Target, a type II toxin-antitoxin system RelE/ParE family toxin from Stenotrophomonas: MKNTDDSSKRKTKTKTAGNKKTQERTKPSPRTVVIDKKVHKDLEKLPEWARDVFLGDLELISIGERPFSDEEPLFSAGDGVMELKVQGRPAYRCMYHLNSPGKVMVLHATAKTTQGQDKKLVATTKARLKSLK

Starting binder, a nanobody (VHH): QVQLQESGGGLVQAGSSLRLACAATGSTFSSYNPGWYRQAPGKQRGMVAIIFPSGITPYADSVKGRFTISRDNAKNTVYLQMNSLKPEDTATYYCHATEVLEDGYELIMDHYWGQGTQVTVSS

This is the structural model for those sequences.
């Protein structure tokens, strides 16, 4: 059931040595995904396919797996905030936080209509992170 | 509570095909994202394929074009057709399903896993 992550970037022949791995993966117990009313409404505004992709990503994250979509930290919205990215026209974003032991707190999901950092996206995410306190 | 039971694993030669099945009992499959995952010895468990309610079926890059996920709602069963098997496909394959619960203003995702079925591909 538990897994370890394998990462190798070099095209080295090298290392026929296998990945280092612990017997018991150190990742935590599965987390619960929490989607409140505001975030549920955000997801309902997305096309069904984009909503499905993000929900699948969150399922993977909740069991300690890497998401299907690309992701990056969103430091401007707060420490520990992650941004899931689905490319396209428009692009879509879903922000979450590993706030409490055992939980993945989903903060916001939206179409991204700007080329640069979306100030509204960041402000909404930041406000919702703050309201978790 | 849903219970998931995988079947169809075995030992096969490279280039062969296998079909895995995952039958749900105790409840109907959730409409959200049933899927197949696999774990090789010494590796982390990874996604193989997911079937979304919309009909979109994401696959891991390593299995695209060779594996096909499908579901039969009448039999409450999800399948993984595995063609052109390679030794790298050797792993324990797990069925996974999610139950989404509404709790006031929140949605909670709970996870269910099967016990796994072994697939071994020899060269």

The site on the target comprises a strand (Thr32 to Ile35), helical residues from Lys37 to Ile63, and loop residues including Arg31, Asp36, Glu65 and Phe68. In the starting design, CDR3 lies along the strand, CDR2 meets the helix around target Asp52, and CDR1 and CDR3 both hydrogen-bond to target Glu59. Numbering is sequential along each chain rather than by an antibody scheme, and residues belong to the binder unless marked as the target's. All structures are models, and every statement about binding is a prediction from them, not a measurement. Each mutant is built on and compared with the template, the best design so far.

The first mutant is p.Tyr59Met + p.Glu106Tyr. Tyr59 in CDR2 grazes target Phe68, and Glu106 in CDR3 rests on target Val34. The pair is computed to be neutral, leaving the template unchanged. Met59 stays peripheral, while Tyr106 spreads over target Val34, Ile35 and Asp36. The pose shifts and Phe52 loses target Val53, which may offset the added contact.

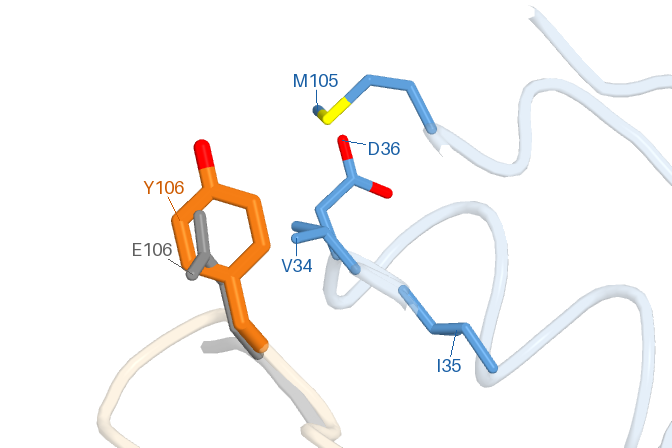
The p.Glu106Tyr edit beside target Val34, Ile35 and Asp36, with the old side chain gray, the new one orange and target residues blue. Throughout, dashed lines are the polar contacts of just the one model drawn; some don't hold up in repeat predictions, and the text doesn't count them.

In p.Tyr59Arg + p.Leu107Ile, the second edit replaces a CDR3 leucine that packs against target Ile35 and bonds with it backbone to backbone. The calculation is indifferent to this mutant. Arg59 finds no stable partner, and Ile107 keeps the backbone bond while its side chain meets target His40. Main-chain pairing plausibly tolerates either aliphatic residue.

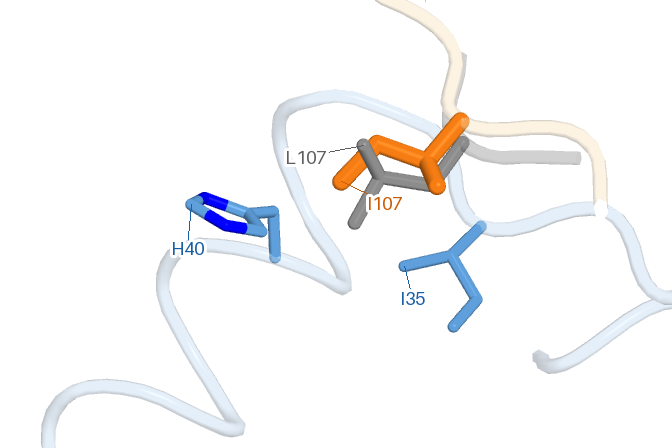
The p.Leu107Ile edit with target Ile35 and His40.

The mutant p.Tyr59Asn + p.Ile108Val changes Tyr59 again and shortens a CDR3 residue lying against target Thr32. It is computed to make little difference. Val108 preserves that contact, and Asn59 makes no lasting one. Position 59 appears to contribute little.

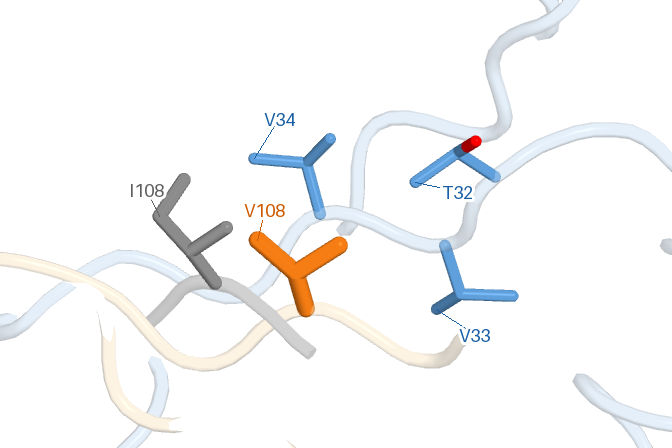
The p.Ile108Val edit with target Thr32, Val33 and Val34.

With p.Ile56Leu + p.Ile108Tyr, the edits fall on the CDR2 contact with target Trp49 and the CDR3 contact with target Thr32. The computed effect is neutral. Leu56 only brushes target Trp49 and Val53, whereas Tyr108 retains target Thr32 and reaches target Lys2. Position 108 seems to accommodate a range of sizes.

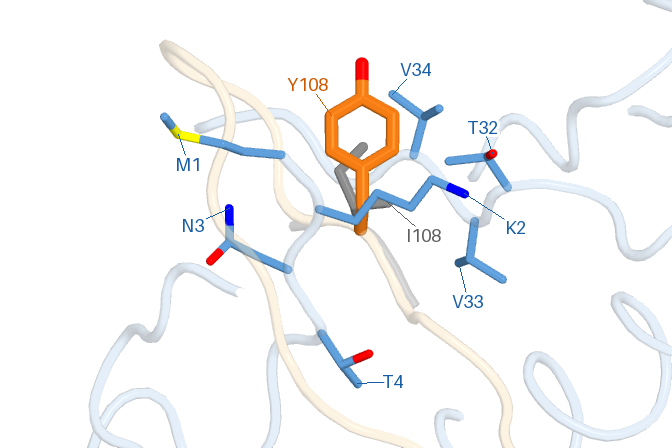
The p.Ile108Tyr edit near target Lys2 and Thr32, with the old binder superposed on the new pose.

Next comes p.Ser54Asn + p.Tyr105Glu. Ser54 in CDR2 touches target Glu48 and hydrogen-bonds to target Asp52; Tyr105 in CDR3 packs against target Lys37 and shares a backbone bond with it. The mutant is neither favored nor disfavored by the calculation. Asn54 still bonds to target Asp52, and Glu105 trades the backbone bond for a salt bridge to target Lys37. Met109 and Asp110 gain bonds to the target strand, but Phe52 loses packing, so the changes may cancel.

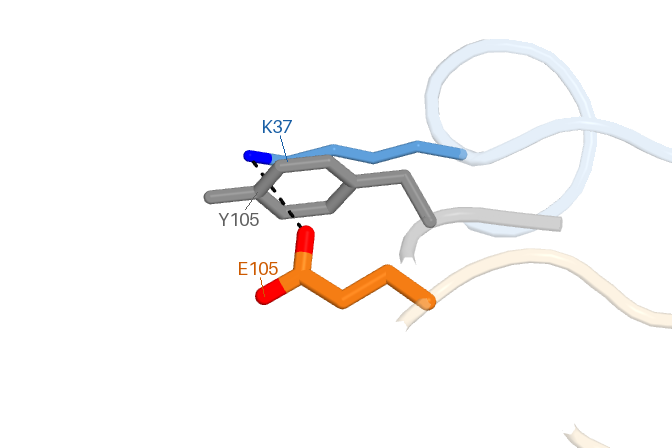
The p.Tyr105Glu edit with target Lys37, with the old binder superposed on the new pose.

The mutant p.Phe52Leu + p.Ser54Arg replaces the same serine and a CDR2 ring that covers target Asp52, Val53 and Gly56. It is computed to be on a par with the template. Leu52 touches only target Gly56, and Arg54 lies against target Trp49 without bonding to target Asp52. New backbone bonds, from Met47 to target Glu65 and Met109 to target Val33, may compensate.

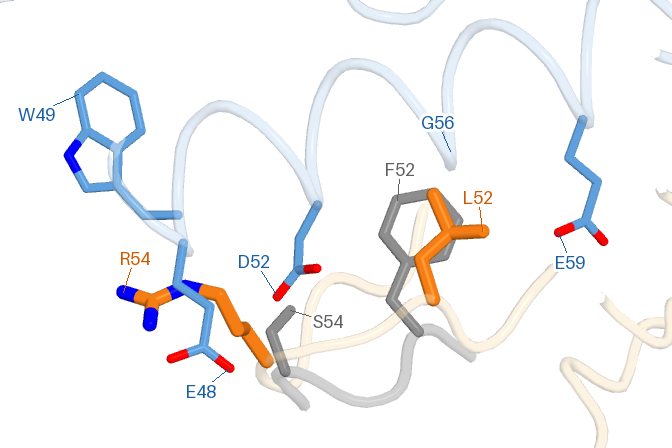
The p.Phe52Leu + p.Ser54Arg edits near target Trp49, Asp52 and Gly56, with the old binder superposed on the new pose.

In p.Phe52Asp + p.Tyr105Gln, polar residues replace the rings on the target helix and on target Lys37. This combination is computed to be unfavorable and is set aside. The model gives no reliable pose, so new contacts cannot be assigned. A carboxylate near target Asp52 could be repelled and costly to bury, although the two edits are not separated.

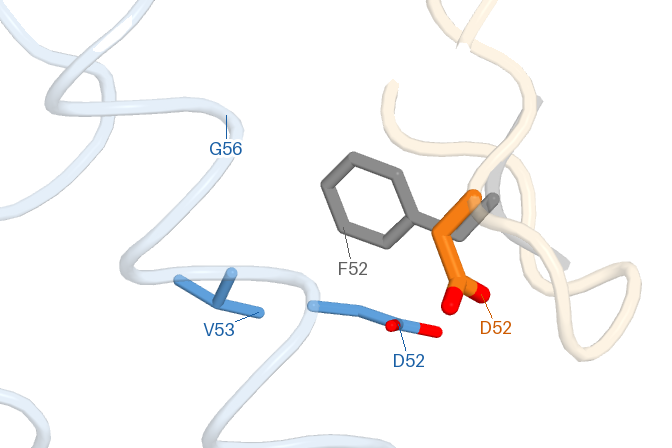
The p.Phe52Asp edit near target Asp52, Val53 and Gly56, with the mutant superposed on the earlier pose.

The mutant p.Tyr32Lys + p.His111Gln alters a CDR1 tyrosine with no consistent target contact and a CDR3 histidine that touches target Glu59 and Ile63 and hydrogen-bonds to target Ser62. The calculation finds essentially no change. Lys32 also stays unengaged. Gln111 gives up the packing but keeps the hydrogen bond, which may suffice here.

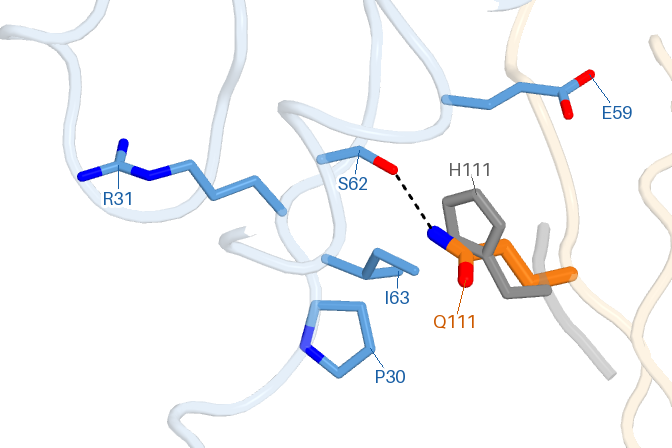
The p.His111Gln edit with target Glu59, Ser62 and Ile63.

The edits p.Ile56Leu + p.Tyr105Gly revisit the residues that lie against target Trp49 and Lys37, respectively. The mutant is favored by the calculation and becomes the template. Leu56 merely grazes target Val53, and Gly105 retains the backbone bond to target Lys37 as the pose shifts. The contacts do not explain the gain. Glycine may let CDR3 settle more easily, but Leu56 has been seen only with other edits and cannot be discounted.

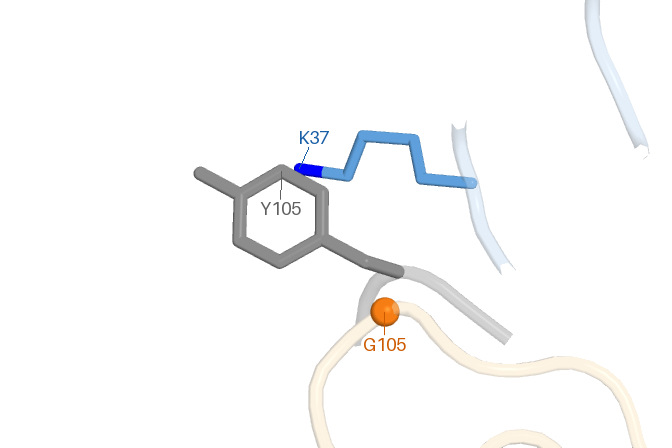
The p.Tyr105Gly edit with target Lys37.

On this template, p.Phe52Ile + p.His111Asn replaces the ring over target Asp52, Val53 and Gly56 and the histidine contacting target Glu59 and Ser62. The pair is computed to be strongly favorable, and both edits are carried forward. The binder repositions: Ile52 meets target Phe68, and Tyr32 now lies on target Gly56 and Glu59, bonding to the latter through its backbone. Asn111 hydrogen-bonds to target Ser62 and the backbone of target Arg31, and packs against target Ile63. Its short amide may bridge loop and helix better than histidine or glutamine, though the credit cannot be divided between the edits.

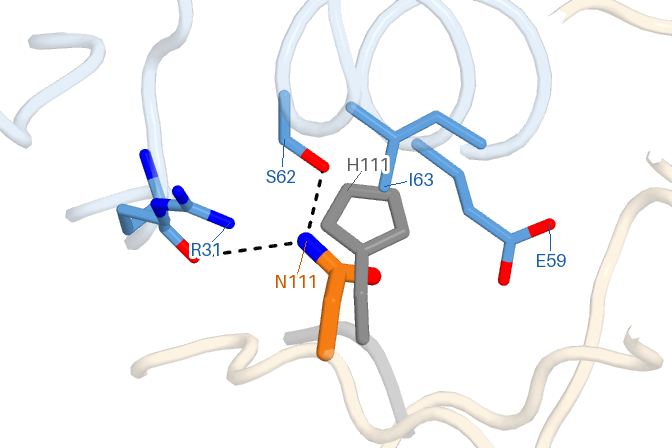
The p.His111Asn edit with target Arg31, Ser62 and Ile63, with the old binder superposed on the new pose.

The following mutant is p.Asn33Phe + p.Glu102Gln. Asn33 in CDR1 hydrogen-bonds to target Glu59 and the backbone of target Gly56 and touches target Leu60; Glu102 in CDR3 skims target His40. The calculation strongly disfavors it. Phe33 packs on the same helix but keeps only its backbone bond to target Glu59, Tyr32 loses packing, and Gln102 has no stable contact. Loss of the amide's hydrogen bonds is a likely cost, possibly alongside loss of the charge at position 102.

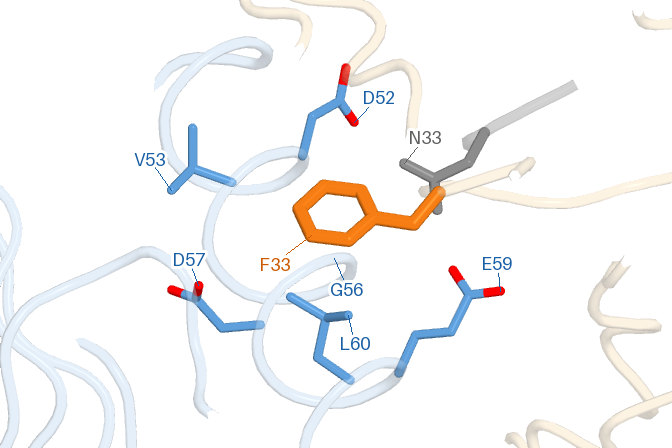
The p.Asn33Phe edit with target Gly56, Glu59 and Leu60.

In p.Glu102Gln + p.Asn111Phe, the same glutamate changes together with the asparagine bridging target Arg31 and Ser62. The result is computed to be markedly unfavorable. Phe111 touches target Val33, Glu59, Ser62 and Ile63 but makes neither hydrogen bond, suggesting that bulk cannot replace polar anchoring. Because this mutant and the previous one share Gln102, that edit could contribute to both outcomes.

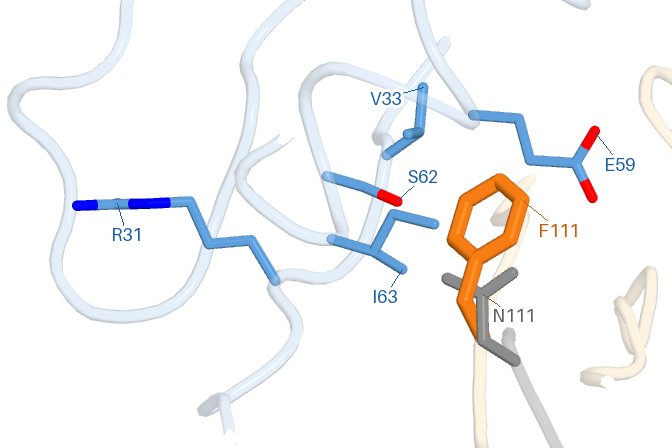
The p.Asn111Phe edit with target Arg31, Val33, Glu59, Ser62 and Ile63.

The mutant p.Gly104Lys + p.Glu106Thr alters a CDR3 glycine at the edge of target Lys37 and a glutamate now resting on target Asp36. It is computed to be favorable and is adopted as the template. Lys104 remains marginal, Thr106 keeps the contact with target Asp36, and Asn111 adds a bond to the backbone of target Ser62. Removing an acid from beside an acid may relieve repulsion, although Lys104 could also contribute.

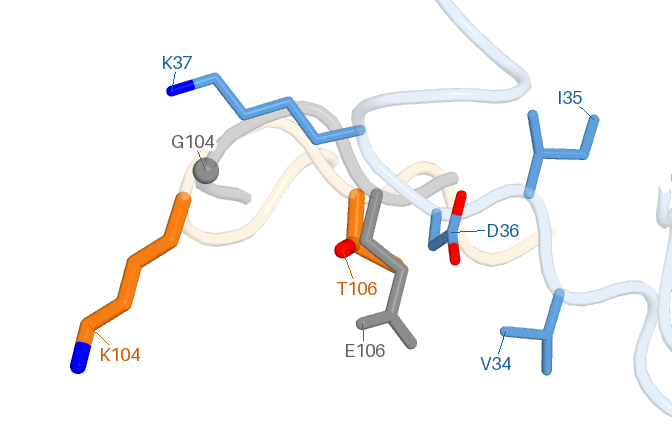
The p.Gly104Lys + p.Glu106Thr edits near target Asp36 and Lys37, with the old binder superposed on the new pose.

Next is p.Tyr32Phe + p.Leu107Tyr. Tyr32 covers target Leu55, Gly56 and Glu59, while Leu107 pairs with the backbone of target Ile35 and touches target His40. The mutant is disfavored by the calculation. Phe32 preserves the tyrosine's contacts and Tyr107 adds a hydrogen bond to target His40, but the pose shifts and Asn111 loses its bond to the backbone of target Ser62. The larger ring at 107 may displace CDR3; the local contacts alone do not account for the outcome.

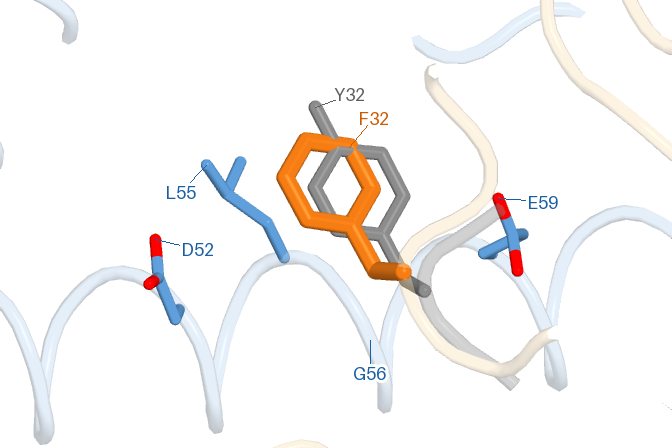
The p.Tyr32Phe edit with target Leu55, Gly56 and Glu59.

With p.Pro53Ser + p.Thr106Glu, a CDR2 proline on target Asp52 and Val53 is replaced, and glutamate returns beside target Asp36. The computed effect is strongly unfavorable. Ser53 hardly reaches target Asp52, Glu106 still touches target Asp36, and both Tyr32 and Asn111 lose a contact. Lost proline packing and rigidity, renewed charge repulsion, or both could be responsible.

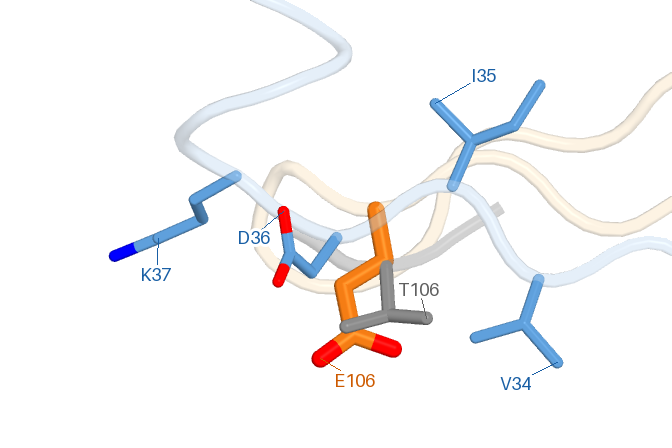
The p.Thr106Glu edit with target Val34, Ile35, Asp36 and Lys37.

The mutant p.Pro53Ser + p.Thr98Leu combines that proline edit with replacement of a CDR3 threonine hydrogen-bonded to target Glu59. It is heavily disfavored by the calculation. Leu98 can only pack against the carboxylate's side chain, and Ser53 bonds to it instead in a shifted pose. Tyr32 loses target Leu55, Gly56 and its backbone bond to target Glu59. Both Ser53 mutants fare poorly, suggesting that proline helps position the binder, though neither isolates it.

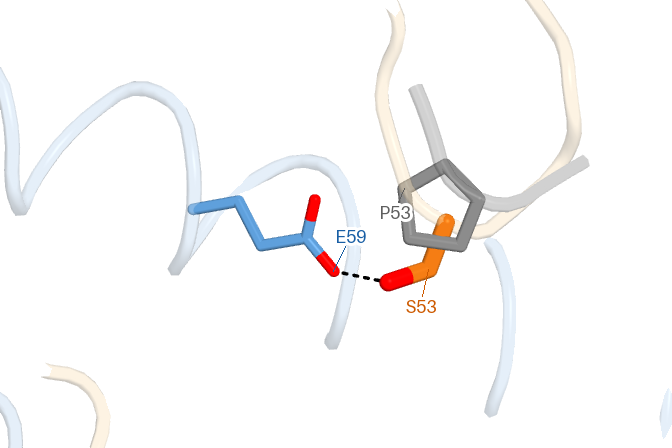
The p.Pro53Ser edit with target Glu59, with the old binder superposed on the new pose.

In p.His96Lys + p.Thr106Ile, the replaced residues are a CDR3 histidine against target Glu59 and Ile63 and the threonine on target Asp36. The mutant is computed to be highly unfavorable, and the template stands. Lys96 forms a salt bridge with target Glu59 but leaves target Ile63, while Ile106 stays on target Asp36. Tyr32 again loses most of its contacts. The new ion pair may disturb the arrangement around target Glu59, and isoleucine may suit an acidic neighbor less well than threonine.

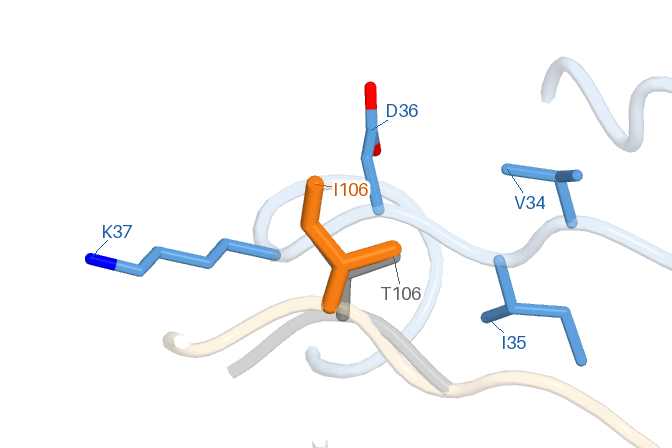
The p.Thr106Ile edit with target Val34, Ile35, Asp36 and Lys37.

The best design carries p.Phe52Ile + p.Ile56Leu + p.Gly104Lys + p.Tyr105Gly + p.Glu106Thr + p.His111Asn. It is computed to be far more favorable than the start, with a confidently modeled interface.

Final binder: QVQLQESGGGLVQAGSSLRLACAATGSTFSSYNPGWYRQAPGKQRGMVAIIIPSGLTPYADSVKGRFTISRDNAKNTVYLQMNSLKPEDTATYYCHATEVLEDKGTLIMDNYWGQGTQVTVSS

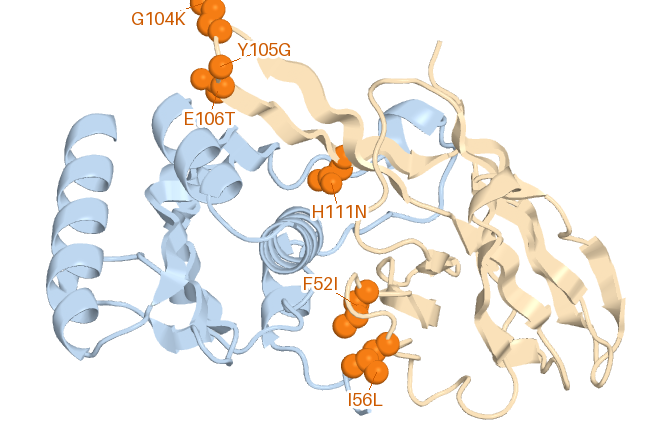
The final complex, with the target pale blue, the binder pale orange and side chains that differ from the start as orange spheres.

The predictions favor a binder that pairs with the target strand while anchoring on the adjacent helix. Leu107 and Met109 supply backbone bonds to target Ile35 and Val33, and Asp110 bonds to target Thr32. Ahead of this segment, glycine at 105 and a small, neutral polar residue at 106, beside target Asp36, accompany the better designs. On the helix, target Glu59 is the hub, met by Tyr32, His96 and the small hydrogen-bonding side chains of Asn33 and Thr98. A short amide at 111 links target Arg31 and Ser62. Nonpolar groups suit the remaining surface: Ile52, Leu56 and Pro58 on target Phe68, Ile50 on target Leu60, Pro53 on target Val53, and Trp113 on target Ile63. Positions 54, 59 and 108 appear tolerant, at least in the starting design.

The calculations argue against acids at 52 or 106, large nonpolar replacements at 33, 98, 106 or 111, lysine at 96, and loss of Pro53, with possible costs for tyrosine at 107 and loss of Glu102. Since every edit is tested in a pair, these preferences are inferences. An added salt bridge or broader packing does not by itself improve predicted binding; the favored designs keep the helix anchors and the strand pairing in place together.